Engineer: The target is a DUF3168 domain-containing protein from Verrucomicrobiaceae, possibly a single domain of it.

Target sequence: MDSIELLKWFVATVNAEGTLHELKGKIFPDVAQEGTDNPCLVYQLVSSVGEPTVDEGPARDGTLAYQIRIYGPSRKSANGLREAFRQKFEGMEPVAIGGGQIIEGSAWGELADTFDPGTKDYGALGVIEFHLRKR

Starting antibody Fv: VH: QVQLKQSGPGLVQPGGSLSITCTVSGFSRISSQDHWVRQSPGKGLEWLGVIIAENVVVYNTPFTSRLSINKDNSKSQVFFKMNSLQSNDTAIYYCAREVYYKKTIDIYWGQGTLVTVSA VL: DIQMTQSPVILSVSPGERVSFSCRASQSISKYLHWYQQRTNGSPRLLIKYAKTLESGIPSRFSGSGSGTDFTLSINSVESEDIADYYCQQDYKYPETFGAGTKLELK

Predicted complex (target, then binder):
Amino acid sequence: MDSIELLKWFVATVNAEGTLHELKGKIFPDVAQEGTDNPCLVYQLVSSVGEPTVDEGPARDGTLAYQIRIYGPSRKSANGLREAFRQKFEGMEPVAIGGGQIIEGSAWGELADTFDPGTKDYGALGVIEFHLRKR
Amino acid sequence: QVQLKQSGPGLVQPGGSLSITCTVSGFSRISSQDHWVRQSPGKGLEWLGVIIAENVVVYNTPFTSRLSINKDNSKSQVFFKMNSLQSNDTAIYYCAREVYYKKTIDIYWGQGTLVTVSA
Amino acid sequence: DIQMTQSPVILSVSPGERVSFSCRASQSISKYLHWYQQRTNGSPRLLIKYAKTLESGIPSRFSGSGSGTDFTLSINSVESEDIADYYCQQDYKYPETFGAGTKLELK
């Protein structure tokens, strides 16, 4: 599956969601851009699984899982944004994206809260799985 | 400090194409997004779209088929192209840069480009 | 799409008077409402962001209030330089949308 088109859609979708407004311009792969103020969101691919066809041909279905790390200036801010993220993305309806792909659905799992005493960053973590199909 | 300078103005024949270059100066390497907005007597201020990253663009739905927004960070330029213009596309077209500073967000507007579509 | 309704269309006031501009959203936009000033032949100028936060360099006679669907911009003592059109704008959801504007003029 083509993760590039998924990520384009993901970044645009988070940036467009009013309940996630504080994350506009602050959505980063792997690590936050230096000098970024909280709140922000960091995503990282943690699993990419293709599902083979009956005939062992190229995979047309797949699951991509991303760790989502939402950082905020307080526990309320970080966890509130994680809840808004869950409300937007958990169990989503099918959506067409670029590259002839469809997101068939999604699954969400919350992970631990974190805190960095040096930076005073409150982290709210989770994993989002996207189930993809190529048309 | 941050300044946006737009190319133009333009006179376009019906069915023609519009291209505007927005050049940004006084900019540091801070996270930013570039919007395009037009202003006409009939529809007022109308948001056309935003480029979030070099390959991530969101268009206002009515313009999706005929609008292209691109940018070149190495040149600090944002490019706007719209095809199939008609008389109701006559407007002042603005670029605007939304900049995400540590504690605040600011937005800087270009001077505007008057585009006239005449028969 | 979220519709932004501004009223009144025109405000005519004398210098030194207090004036208020109304903006209503067709659905809740939380605090994500911004106010712009546009003088004749000028580009829009950000005045107030997030309903209440004064932009740097904007005189303290300007203030904003409201949340959800109803928002107000106020000038507590109008000056001649305040003659302009005033627009509200939401960026809570795409497409971003603007009100039709309120013209401030002096008597």

Where is the site?

Analyst: It spans a helical face from target Leu7 to Ala16, a largely polar stretch from Gly18 to Phe28, and a loop from Gln33 to Asp37. Numbering is sequential along each chain, not by an antibody scheme. All structures and binding effects here are computed, and none is measured.

Engineer: Each trial alters the template, the best design so far. What does heavy-chain N55Y + light-chain D91Y do?

Analyst: It is predicted to bind far worse. In the template, heavy-chain Asn55 rests against target Lys8, while light-chain Asp91 in CDR-L3 hydrogen-bonds to target His21 and Lys24. The variant has no reliable pose, so crowding by the larger rings is only a guess.

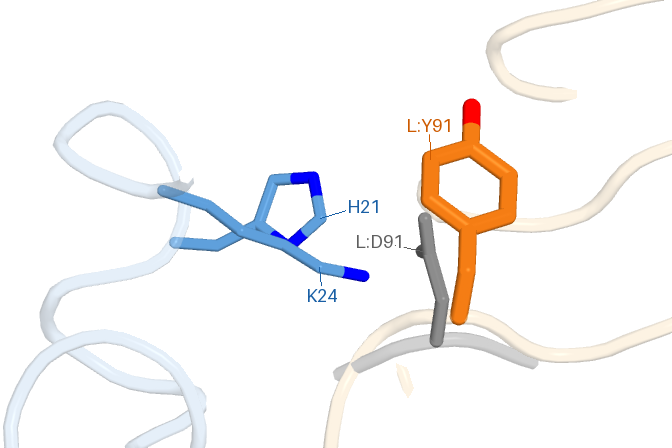
Light-chain D91Y near target His21 and Lys24, with the old side chain gray, the new one orange and target residues blue. The close-ups each come from a single predicted structure, whose polar contacts are dashed; only those that persist from model to model count as bonds in the text.

Engineer: What about heavy-chain A53Q + N55D?

Analyst: This pair is predicted to bind better and becomes the template. In CDR-H2, Gln53 grazes target Val11 and Ile27, where alanine had no stable contact. Asp55 stays against target Lys8, and its negative charge may suit that lysine. Either change could outweigh the loss of heavy-chain Lys103's backbone bond to target Asp37.

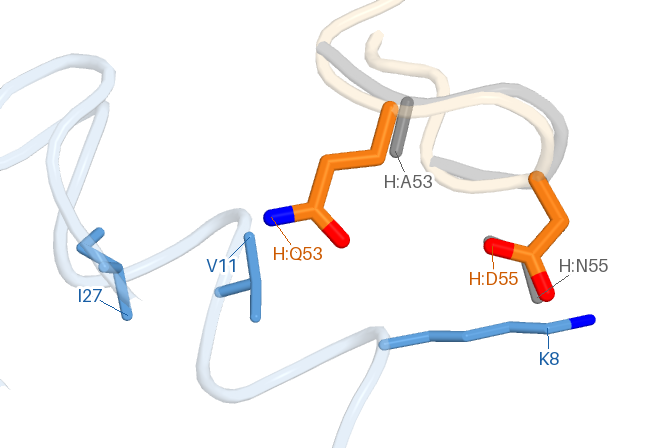
Heavy-chain A53Q + N55D with target Lys8, Val11 and Ile27.

Engineer: And heavy-chain Q33E + light-chain Y92I?

Analyst: Predicted binding is far worse. Heavy-chain Glu33 in CDR-H1 keeps the hydrogen bond to target Asn15 and also reaches Lys24. Light-chain Ile92 in CDR-L3 still meets target Gly18 but loses the backbone bond to it. New polar contacts elsewhere apparently do not compensate.

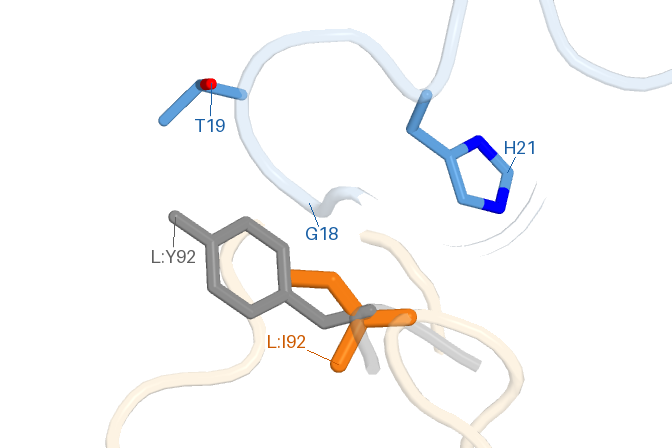
Light-chain Y92I with target Gly18, Thr19 and His21.

Engineer: How does heavy-chain I52P + Q53M fare?

Analyst: It is predicted to bind far worse, with no dependable placement. Heavy-chain Ile52 lies against target Asn15 in the template, and Gln53 skims Val11 and Ile27. Proline may distort CDR-H2, but its effect cannot be separated from methionine's.

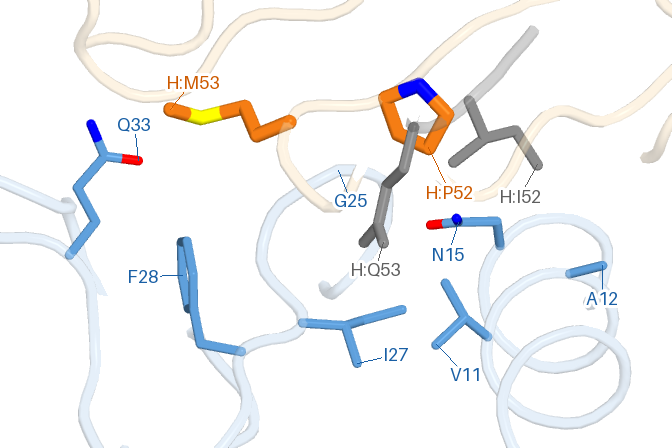
Heavy-chain I52P + Q53M with target residues including Val11, Asn15 and Ile27.

Engineer: What happens with light-chain Y94I + E96Q?

Analyst: The variant is predicted to bind worse. In CDR-L3, Tyr94 covers target Asn15 and Ala16, whereas isoleucine reaches only Ala16. Neutral Gln96 gives up the salt bridge to target Lys24, although heavy-chain Glu98 forms one instead. Reduced packing, rearranged charges or both may be responsible.

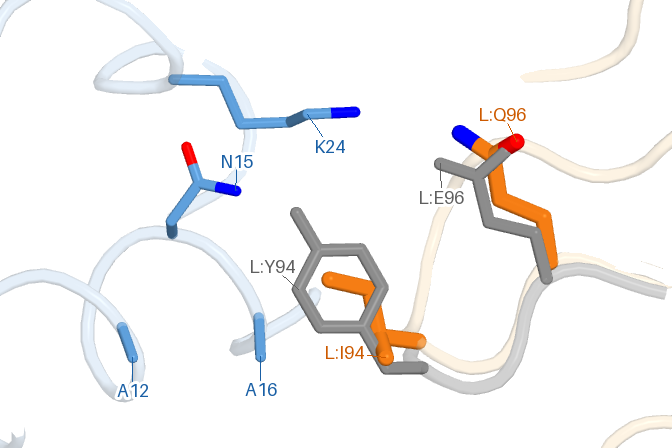
Light-chain Y94I + E96Q with target Ala12, Asn15, Ala16 and Lys24.

Engineer: And heavy-chain V56L + light-chain Y92F?

Analyst: That design is predicted to bind far worse. Heavy-chain Val56 nestles among target Lys8, Val11 and Ala12, and light-chain Tyr92 meets Gly18. Leucine adds bulk and phenylalanine removes a hydroxyl, but without a trustworthy pose the cause stays open.

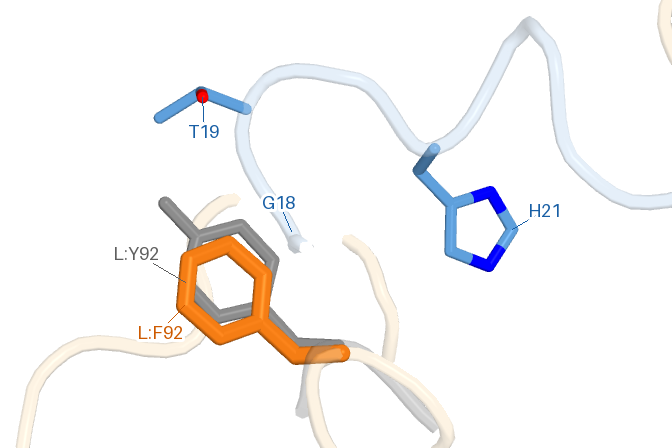
Light-chain Y92F with target Gly18, Thr19 and His21.

Engineer: What does light-chain Y32E + Y94R give?

Analyst: Far worse predicted binding, and no settled pose. Tyr32 in CDR-L1 leans on target His21 in the template, and Tyr94 on target Asn15 and Ala16. Flexible, charged side chains may be poor substitutes for those rings.

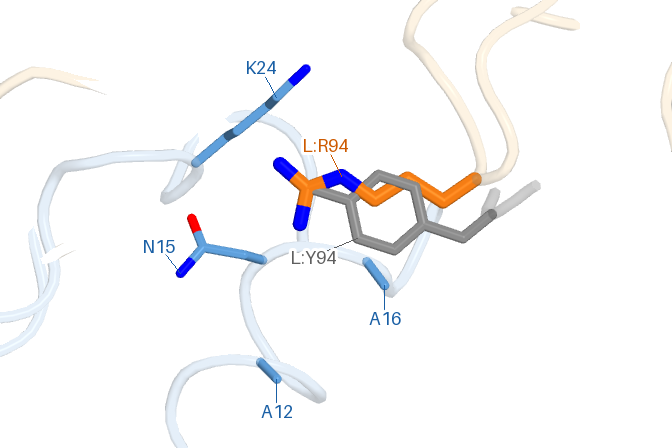
Light-chain Y94R with target Ala12, Asn15, Ala16 and Lys24.

Engineer: How about light-chain Y50H + Y92G?

Analyst: It is predicted to bind far worse. Position 50 in CDR-L2 loses its faint contact with target His21. Gly92 only brushes target Gly18, without the backbone bond, and neighbouring light-chain Asp91 loses part of its hold on His21 and Lys24. Glycine may loosen CDR-L3.

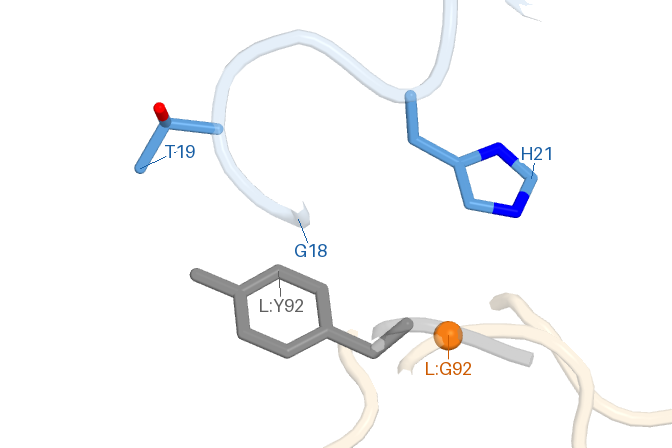
Light-chain Y92G with target Gly18, Thr19 and His21.

Engineer: And heavy-chain I30T + Y101R?

Analyst: The design is predicted to bind better, so both changes enter the template. Thr30 in CDR-H1 drops a marginal contact with target Gln33. Arg101 in CDR-H3 grazes target Asp37, as tyrosine did, and also Lys26. Positive charge may suit the target's acidic loop, but such light contacts explain little.

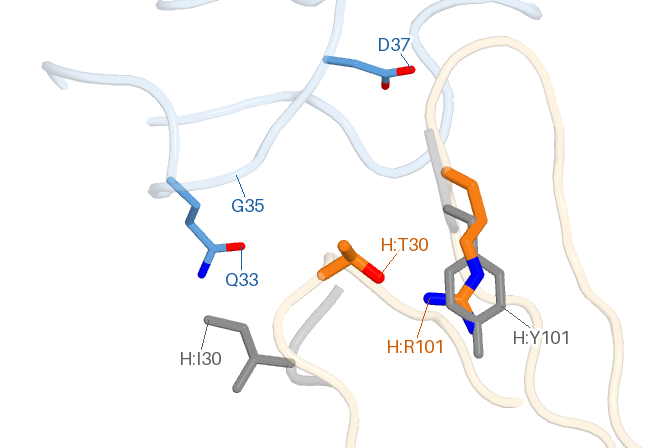
Heavy-chain I30T + Y101R with target Gln33, Gly35 and Asp37.

Engineer: What comes of heavy-chain K102G + light-chain Y32P?

Analyst: Binding is predicted to be worse. Heavy-chain Gly102 trades lysine's packing against target Asp37 for backbone hydrogen bonds to Lys26 and Asp37. Light-chain Pro32 still meets target His21, but light-chain Asp91 loses packing and a hydrogen bond there. Either loss could matter.

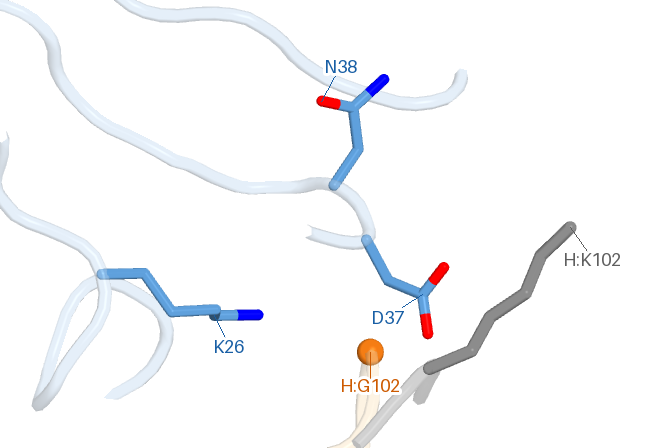
Heavy-chain K102G with target Lys26, Asp37 and Asn38.

Engineer: And heavy-chain Q33E + light-chain Y32P?

Analyst: It is predicted to bind about the same, and the template stays. Heavy-chain Glu33 keeps the bond to target Asn15, and light-chain Pro32 the contact with His21. Light-chain Asp91 lets go of His21, while heavy-chain Gln53 and light-chain Tyr92 gain hydrogen bonds. Unless these two changes offset each other, the earlier losses probably owe more to their partners, light-chain Y92I and heavy-chain K102G.

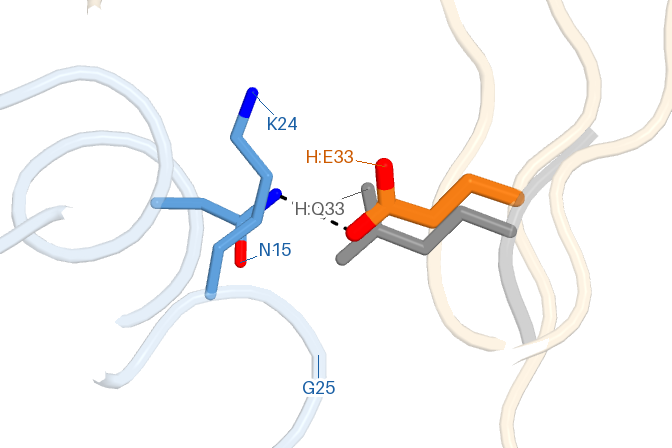
Heavy-chain Q33E with target Asn15, Lys24 and Gly25.

Engineer: What about heavy-chain E54L + V58F?

Analyst: This variant is predicted to bind better and takes over as the template. Glu54 had no stable contact, whereas Leu54 lies across target Leu7, Lys8 and Val11. Phe58 covers target Ala12 and Ala16, where valine only skimmed Ala12. Burying more of the helix under CDR-H2 plausibly outweighs the losses, which include light-chain Glu96's salt bridge and light-chain Tyr92's backbone bond.

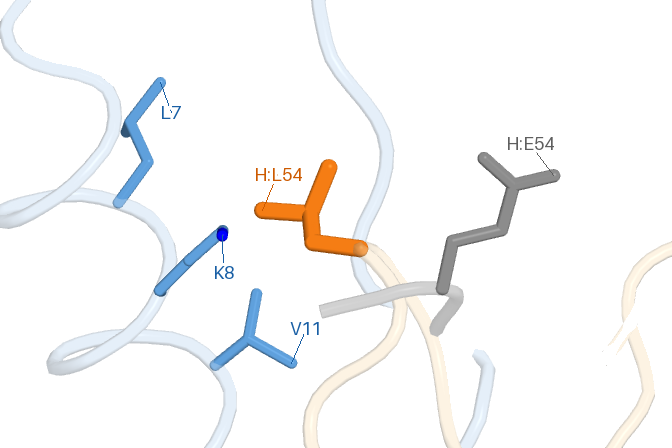
Heavy-chain E54L with target Leu7, Lys8 and Val11, the old binder laid onto the new pose.

Engineer: How does light-chain K31G + D91P do?

Analyst: It is predicted to bind far worse. Gly31 in CDR-L1 loses lysine's salt bridge to target Glu22. Pro91 keeps the backbone bonds to target His21 and Lys24 but lacks aspartate's side-chain bond to His21. Heavy-chain Ser31 also loses contacts, so the cost may spread beyond these polar pairings.

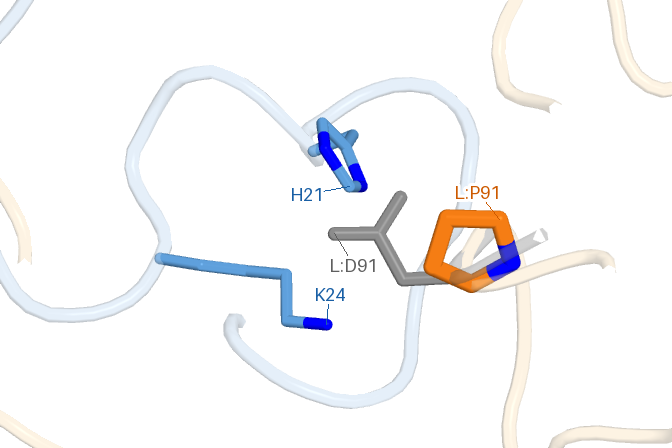
Light-chain D91P with target His21 and Lys24.

Engineer: And heavy-chain Y100F + R101K?

Analyst: Predicted binding is essentially unchanged, and neither change is kept. Phe100 reproduces tyrosine's packing along target Lys24 to Lys26 and its backbone bond to Asp37, suggesting the hydroxyl is dispensable. Lys101 loses arginine's bond to the target Glu34 backbone, while heavy-chain Gln33 gains one to Gly25.

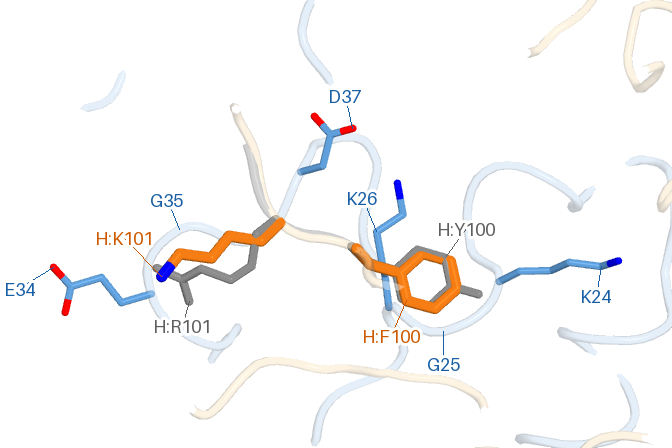
Heavy-chain Y100F + R101K with target Lys24, Gly25, Lys26, Glu34, Gly35 and Asp37.

Engineer: What does heavy-chain L54I + light-chain Y92H do?

Analyst: The pair is predicted to bind far worse. Heavy-chain Ile54 still meets target Leu7, Lys8 and Val11, and light-chain His92 still meets Gly18, so the local contacts do not explain it. CDR-H3 loses contacts with target Thr36 and Asp37, perhaps reflecting a shifted fit.

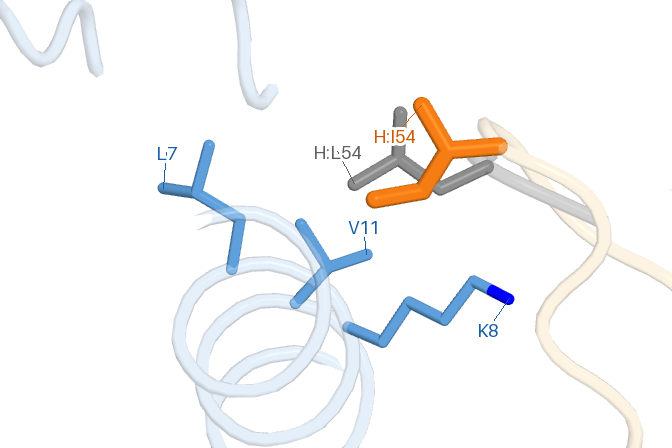
Heavy-chain L54I with target Leu7, Lys8 and Val11.

Engineer: And light-chain Y92F + Y94E?

Analyst: It is predicted to bind worse. Phe92 stays against target Gly18, but Glu94 gives up tyrosine's contact with target Ala16 and hardly reaches Asn15. Heavy-chain Phe58 leaves Ala16 too. A carboxylate probably suits that nonpolar patch poorly, though neither change is isolated.

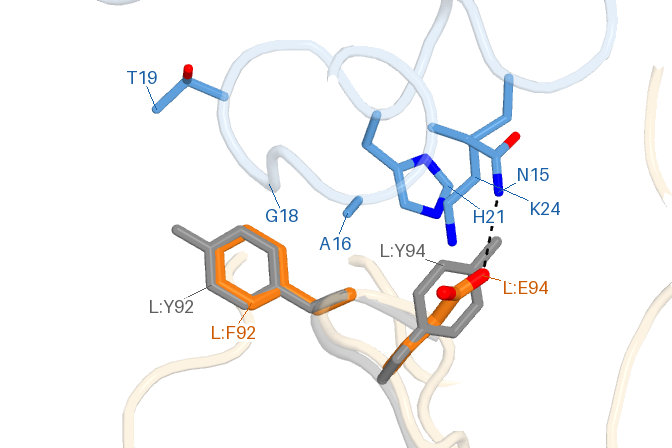
Light-chain Y92F + Y94E with target residues including Asn15, Ala16 and Gly18.

Engineer: Which design is best overall?

Analyst: The template carrying heavy-chain I30T + A53Q + E54L + N55D + V58F + Y101R, with the light chain unchanged. It is predicted to bind far better than the start, with a confidently modelled interface.

Final design: VH: QVQLKQSGPGLVQPGGSLSITCTVSGFSRTSSQDHWVRQSPGKGLEWLGVIIQLDVVFYNTPFTSRLSINKDNSKSQVFFKMNSLQSNDTAIYYCAREVYRKKTIDIYWGQGTLVTVSA VL: DIQMTQSPVILSVSPGERVSFSCRASQSISKYLHWYQQRTNGSPRLLIKYAKTLESGIPSRFSGSGSGTDFTLSINSVESEDIADYYCQQDYKYPETFGAGTKLELK

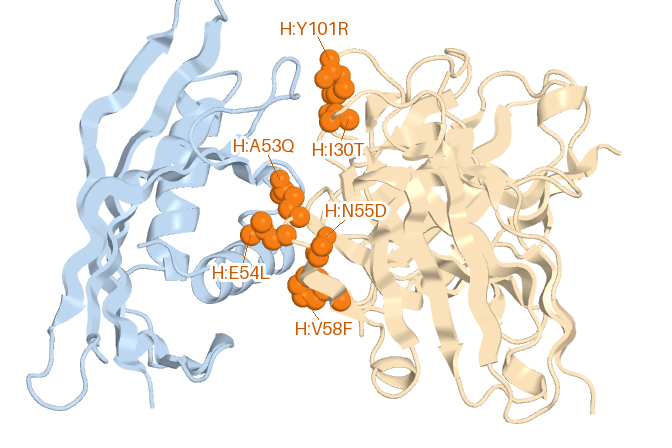
The whole final complex, with the target pale blue, the binder pale orange and side chains that differ from the start as orange spheres.

Engineer: What does this target want from a binder?

Analyst: The predictions favor nonpolar cover for the target helix, from heavy-chain Ile52, Leu54, Val56 and Phe58 and light-chain Tyr94. Beside it they favor hydrogen bonds, from heavy-chain Ser31, Gln33 and Gln53 to target Gly25, Asn15 and Ile27 respectively. In CDR-H3, they favor an aromatic ring at 100 and positive side chains at 101 and 102, beside the target's acidic loop. On the light chain, they favor keeping Lys31 opposite target Glu22, Asp91 at His21 and Tyr92 at Gly18.

Because changes come in pairs, the cautions are inferences. Every trial replacing light-chain Tyr92, Tyr94 or Asp91 is predicted to bind worse, even with conservative swaps at 92. The predictions also argue against proline at heavy-chain 52, glycine in place of contacting side chains, and charge at light-chain 94, where an aromatic ring covers target Ala16.